Q: The target is a chemotaxis phosphatase CheX-like domain-containing protein from Arenicella.

Target sequence: MKDLQHITTFLDGVSRYFAHVSKDRKSLELGTPYLVRNHEQLGLDLTGAIAISGKTKGFVFFSSSRALLKYLLLSLGESEFSDQYMSDIVGEVANTISGNVRKTLGPEFHISTPKVISGHLDNDSLKPERLSYVLPLKWRGNTAQLIVSLDSIDARE

Starting nanobody, numbered sequentially: EVQLQASGGGLVQPGGSLRLSCAASGIPSGIIVMSWYRQAPGKQREVVATILGPTITEYQDSVEGRFTISRDMAKNTVYLQMNSLKPEDTAVYFCNAVGYSGGKREYWGQGTQVTVSS

Predicted starting complex, target first:
Amino acid sequence: MKDLQHITTFLDGVSRYFAHVSKDRKSLELGTPYLVRNHEQLGLDLTGAIAISGKTKGFVFFSSSRALLKYLLLSLGESEFSDQYMSDIVGEVANTISGNVRKTLGPEFHISTPKVISGHLDNDSLKPERLSYVLPLKWRGNTAQLIVSLDSIDARE
Amino acid sequence: EVQLQASGGGLVQPGGSLRLSCAASGIPSGIIVMSWYRQAPGKQREVVATILGPTITEYQDSVEGRFTISRDMAKNTVYLQMNSLKPEDTAVYFCNAVGYSGGKREYWGQGTQVTVSS
């Protein structure tokens, strides 16, 4: 299985969004990836979630601090930072992931429209006995995470 | 400028071992995925092993249990320990790195020939 190669497609989707909005060319910075068990508390302040089915099943999440979303809104020329605006922009990042998956991986993968989640990722999205990849992200000193929870990821031990 | 330099190939008997290495020089921060690919004559290049960050690995089914990918983060070097080699492992082996610095950047090394023959 090529789960790790699919991760680069998801990450490329996020990276494309930040390249689009970062007119001063500030780079999205990547931290050290790690695995977590799904029963652990996952997610930051707001999360854009997409469901994947077909060849593989699971979820991809772009989860972000509110501070990062504020800087995204500033970069887009917004001066108001309502919860609705923050929800919209986290959803747009997730939508870029969806578009990149459709373009790159083709029709064997089925993808939902993004859903926005506030706070902890719930049990409906994650099977507690499974693992997720967490890719830490940083932009302008603020944190986000790309979380990849696919059924093909085997629990260690 | 990022350059990948692969080494360690050679001729080995079936059942033997080789260790490939690939050093990355001129490295931008943000290399996240490193992989070994191989290409046998007349065949398409295929991924053999992938490492995400320092420890998260994945293998092609035909090499799992025999090959081990590892990475030295301080040296920015990726290794492929190949044990129990078979004639069907004969190929040119390439290293690959993917990073994100102002966008996706993908780097390929020059190949190293591995030949498994009695």

A: Every structure and every effect of an edit described here is a computed prediction, not a measurement.

Q: Should L52V with Y100L go into affinity maturation?

A: No, predicted binding falls sharply. In the starting binder, Leu52 rests against target Leu4 and Pro33, while Tyr100 covers target Leu11, Asp12, Ser15 and Leu30 and hydrogen-bonds to the Thr8 backbone. The mutant cannot be placed reliably. Smaller side chains may underfill these patches, but neither edit is tested alone.

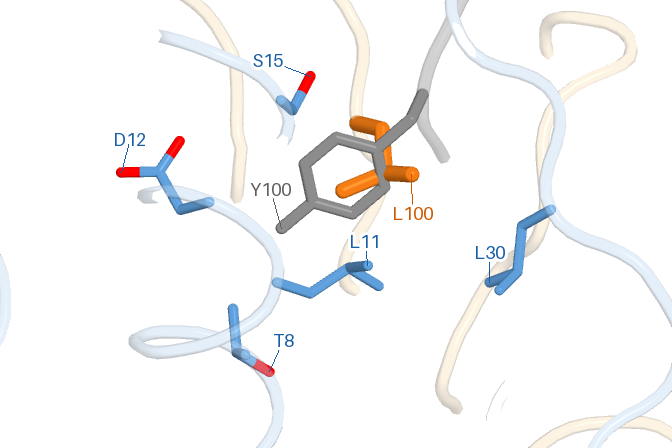
Y100L is shown by target Thr8, Leu11, Asp12, Ser15 and Leu30, with the old side chain gray, the new one orange and target residues blue. The close-ups each come from a single predicted structure, whose polar contacts are dashed; the text counts only contacts that most of the models share.

Q: If we swap in T50M, does the binder hold on any differently?

A: Yes, it is predicted to hold on better. Binder Thr50 meets only target Leu4, whereas methionine also reaches Met1 and Gln5. Its longer, flexible, nonpolar chain probably fills space beside the target's N-terminus. This mutant becomes the current lead.

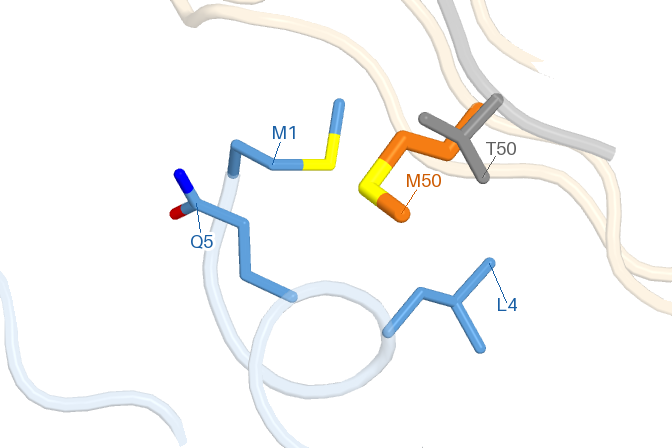
T50M is shown with target Met1, Leu4 and Gln5.

Q: Assume E58I and G102L are introduced. Is binding predicted to drop?

A: Yes, it is predicted to drop. In CDR2, Glu58 hydrogen-bonds to target Tyr133 and the backbone of Lys2, Asp3 and Leu4. Isoleucine keeps the packing but cannot form those bonds. In CDR3, Leu102 gains contact with target Arg25 and Ser27, and binder Ser101 bonds to target Leu28, apparently without making up the loss.

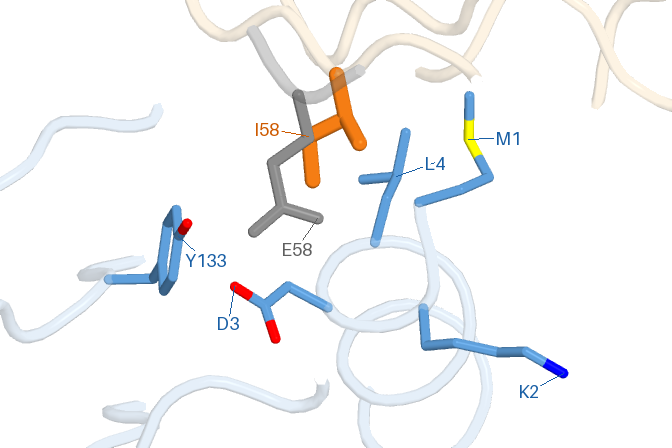
E58I is shown with target Met1 through Leu4 and Tyr133.

Q: Can I order G30N with I32L without worrying about losing binding?

A: Yes, binding is expected to improve, and both CDR1 edits join the current lead. Asn30 only grazes target Leu30, and Leu32 meets target Leu30 and Pro33 as isoleucine does. Farther off, the backbones of binder Gly103 and Lys104 gain hydrogen bonds to target Ser15 and Asp12, respectively, so the pair may help CDR3 settle.

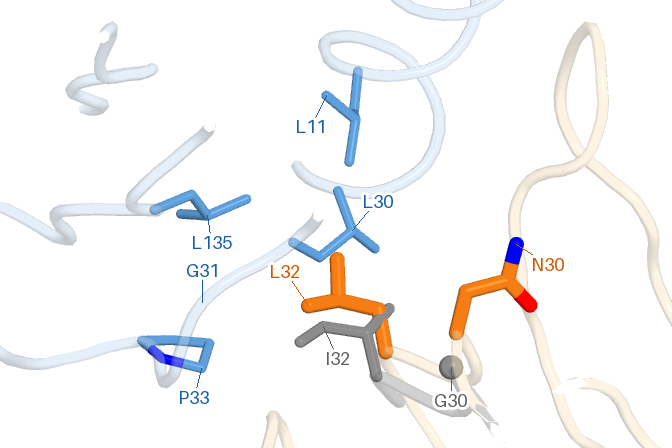
I32L and G30N are shown with target Leu11, Leu30, Pro33 and Leu135.

Q: Where does E58S with Y100G stand relative to the current lead?

A: Far behind in predicted binding. Binder Ser58 bonds to the target's Met1 backbone, in place of glutamate's bonds to Asp3, Leu4 and Tyr133. Glycine at 100 removes the ring lying along target Thr8, Leu11, Asp12 and Ser15. Either loss could account for the drop.

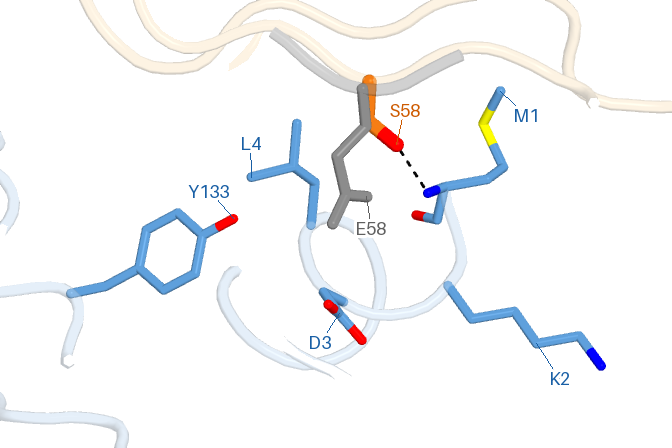
E58S is shown with target Met1 through Leu4 and Tyr133.

Q: Do E58M and S101A belong in the maturation round?

A: No, they lower predicted binding. Binder Met58 touches target Met1 and Leu4 but lacks glutamate's hydrogen bonds, while Ala101 gives up only a glancing contact with target Ser15. Position 58 is the likelier cause: exposed backbone amides at the start of a helix suit a carboxylate, seemingly even with the target's acidic Asp3 nearby.

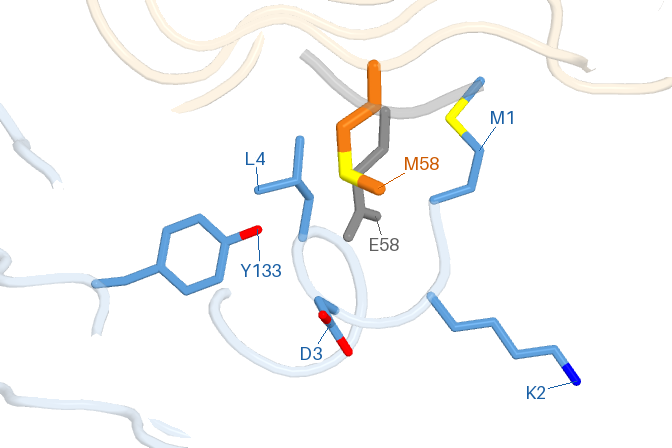
E58M is shown with target Met1 through Leu4 and Tyr133.

Q: Does swapping in V98L and G102D change the binder's hold?

A: Yes, the modelled hold improves, and both CDR3 edits enter the current lead. Leu98 sits against target Thr8, as valine does. Binder Gly102 only skims the target, whereas Asp102 forms a salt bridge with target Arg25. That charge pairing is a plausible reason, though the edits are not separated. Binder Leu32 and Leu52 also gain contact with target Leu11 and Leu135, respectively.

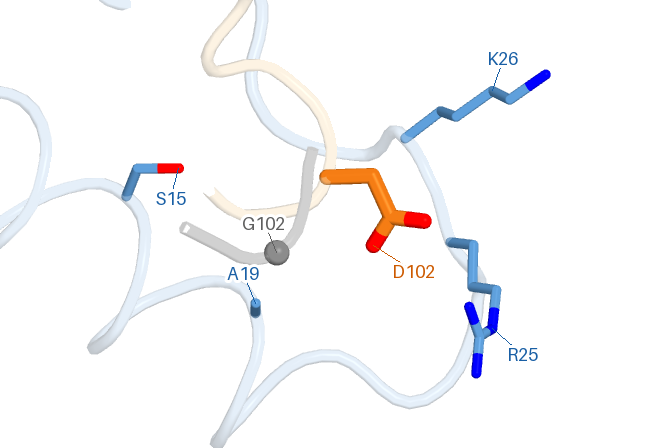
G102D is shown with target Ser15, Ala19, Arg25 and Lys26.

Q: Suppose R105N is introduced. Is binding predicted to fall?

A: Yes, a steep fall is predicted. Arg105 in CDR3 lies near the like-charged target Arg25, and asparagine makes no lasting contact. Removing a repulsion ought to help, so the local contacts do not explain this. The effect may be indirect, since binder Leu32, Val33 and Leu52 all lose some packing.

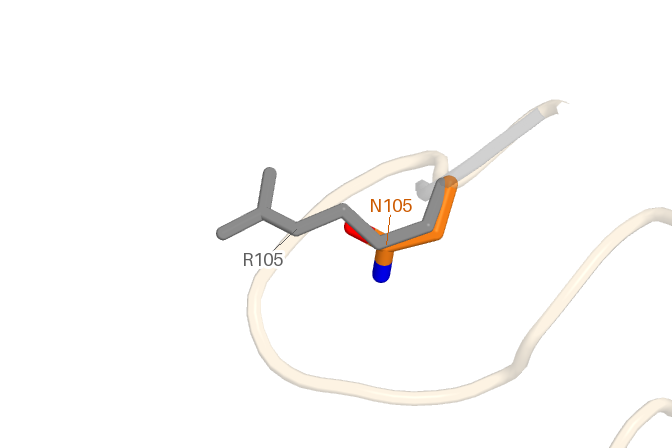
R105N is shown with the old binder overlaid on the new pose.

Q: Is P54S with G103P safe to order?

A: No, binding is expected to drop heavily. Binder Pro54 leans on target Thr32, and the binder's Gly103 backbone hydrogen-bonds to target Ser15. Neither replacement keeps a steady contact. Losing proline may loosen CDR2, while adding one, with its rigid ring and no amide hydrogen, may distort CDR3.

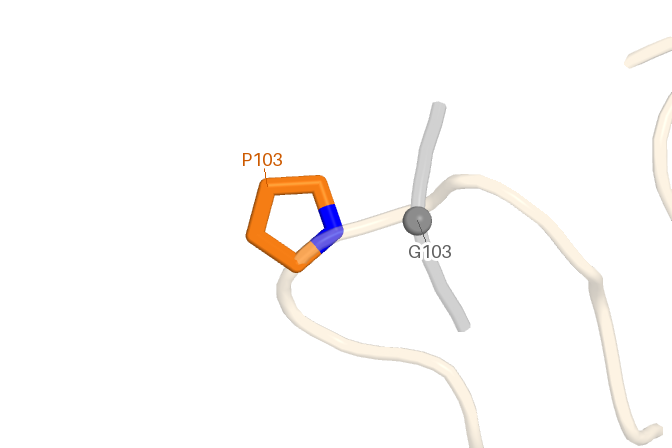
G103P is shown with the old binder overlaid on the new pose.

Q: How does Y100F compare with the current lead?

A: About level in predicted binding, so the lead keeps tyrosine. Binder Phe100 still covers target Leu11, Asp12, Ser15 and Leu30, adds Thr8, and retains the backbone hydrogen bond to Ser15. This suggests that the aromatic ring does the work and the hydroxyl adds little.

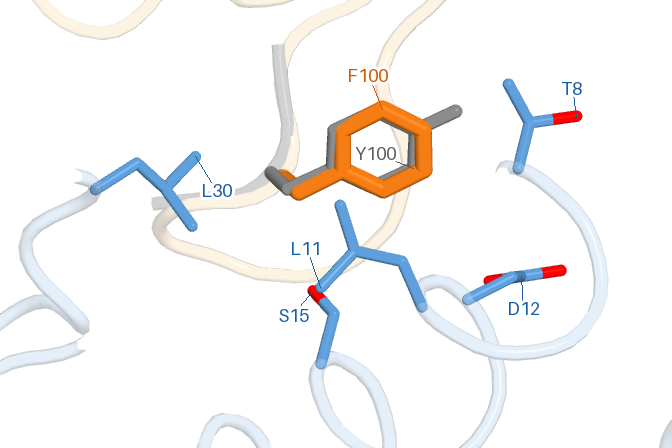
Y100F is shown with target Thr8, Leu11, Asp12, Ser15 and Leu30.

Q: Should G53R go forward into maturation?

A: No, predicted binding is much weaker. Gly53 in CDR2 just brushes target Pro33. Arginine lies against target Thr32 and Pro33 and hydrogen-bonds to Thr32, but binder Pro54 loses that threonine and binder Leu52 loses target Leu135. The added side chain seems to displace its neighbours.

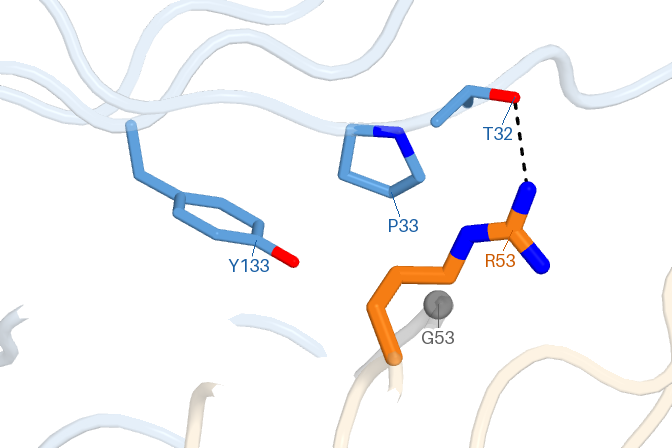
G53R is shown with target Thr32, Pro33 and Tyr133.

Q: With E58P swapped in, does the binder hold on differently?

A: Yes, it is predicted to lose much of its hold, and no dependable bound arrangement emerges. Proline cannot reproduce the bonds from binder Glu58 to the backbone of target Asp3 and Leu4, and it may also bend the binder's strand.

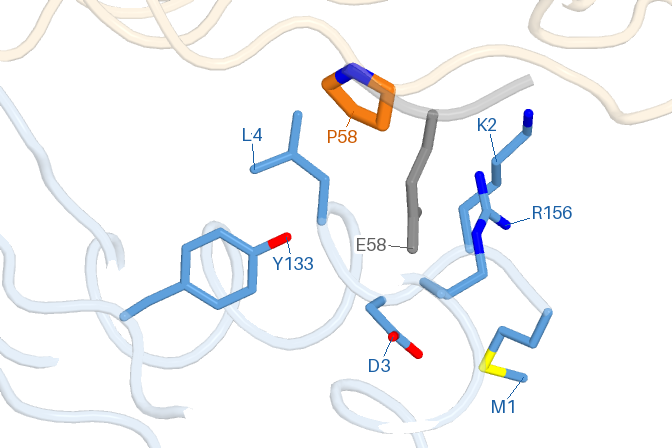
E58P is shown with target Met1 through Leu4, Tyr133 and Arg156.

Q: If L98W is introduced, is binding predicted to drop?

A: Yes, the predicted drop is large. Binder Leu98 touches target Thr8, and tryptophan extends to Leu11 and Asp12. Meanwhile, binder Tyr100 loses its packing on target Asp12 and its bond to Ser15, and binder Asp102 no longer packs against target Arg25. The bulky indole probably crowds a surface CDR3 already occupies.

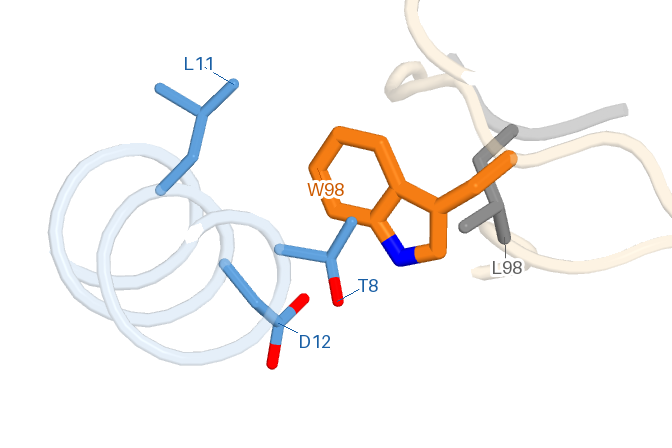
L98W is shown with target Thr8, Leu11 and Asp12.

Q: Can I order L52S with D102Y without risking binding?

A: No, computed binding is far poorer, with no trustworthy placement on the target. Serine removes the binder's nonpolar side chain from among target Leu4, Pro33 and Leu135, and tyrosine removes the charge that pairs with target Arg25. Both losses could contribute.

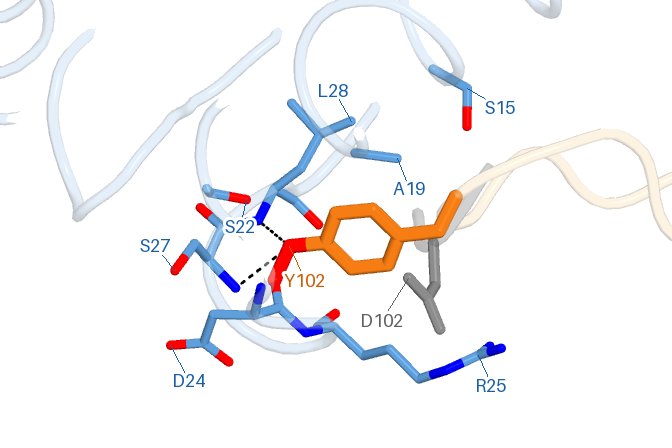
D102Y is shown with target residues including Ser15, Ala19, Arg25 and Leu28.

Q: Where does P54M with G103T stand against the current lead?

A: Far behind, by prediction. Binder Met54 lacks proline's contact with target Thr32, and Thr103 lacks glycine's backbone bond to target Ser15. As with P54S and G103P, loop shape may be the cause, though neither mutant shows which position matters more.

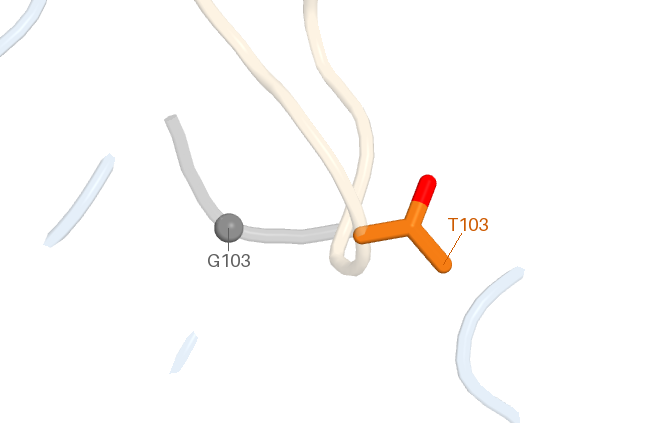
G103T is shown with the old binder overlaid on the new pose.

Q: Should the maturation round include G53D?

A: No, it greatly reduces predicted binding. Unlike glycine, which grazes target Pro33, binder Asp53 finds no steady partner. Binder Leu52, Pro54 and Ile56 lose contact with target Leu135, Thr32 and Pro33, respectively. Since both charges fare badly here, the loop probably needs glycine's small size or backbone freedom.

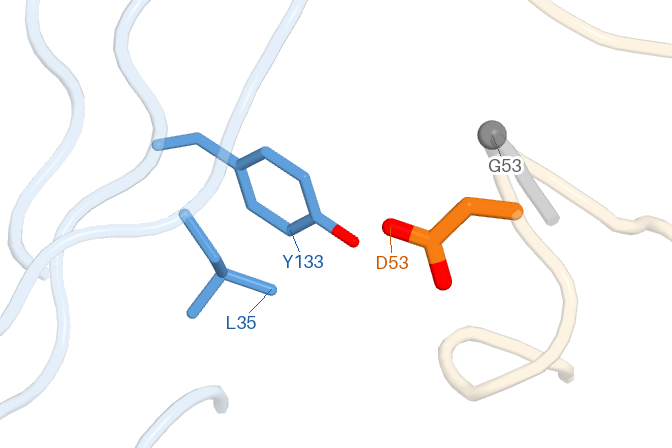
G53D is shown with target Leu35 and Tyr133, the old binder overlaid on the new pose.

Q: Which design is best overall?

A: The one carrying G30N, I32L, T50M, V98L and G102D. Its predicted binding is far better than the starting nanobody's, and its interface is modelled with confidence.

Final sequence: EVQLQASGGGLVQPGGSLRLSCAASGIPSNILVMSWYRQAPGKQREVVAMILGPTITEYQDSVEGRFTISRDMAKNTVYLQMNSLKPEDTAVYFCNALGYSDGKREYWGQGTQVTVSS

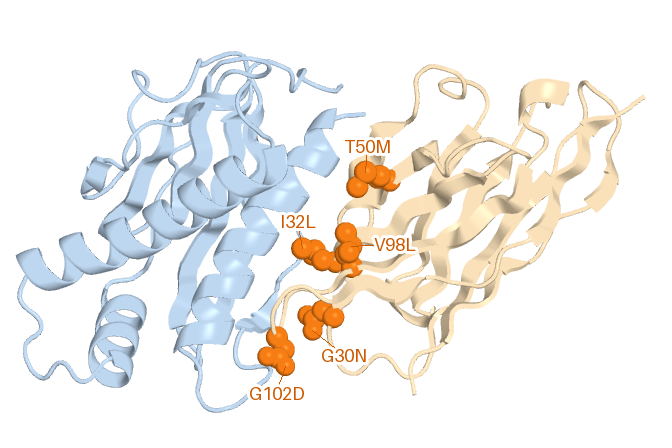
The whole final complex is shown with the target pale blue, the binder pale orange and side chains that differ from the start as orange spheres.

Q: What does this target want from a binder?

A: At the target's N-terminus, the predictions favor binder Met50 for its nonpolar reach and Glu58 for hydrogen bonds to the exposed backbone. Around target Pro33, they favor hydrophobic packing from binder Leu32, Leu52 and Ile56, with Gly53 and Pro54 probably shaping the loop.

In CDR3, they favor a medium-sized aliphatic residue at 98 against target Thr8, and tyrosine or phenylalanine at 100 along the target helix. Aspartate at 102 facing target Arg25 and glycine at 103 beside target Ser15 also look useful, though that evidence comes from paired edits.

They argue against adding a charged side chain at binder position 53, replacing Glu58, putting tryptophan at 98, shrinking 52 or 100, and changing Arg105 to asparagine. Extra contacts appear to help only when the neighbouring residues can stay in place.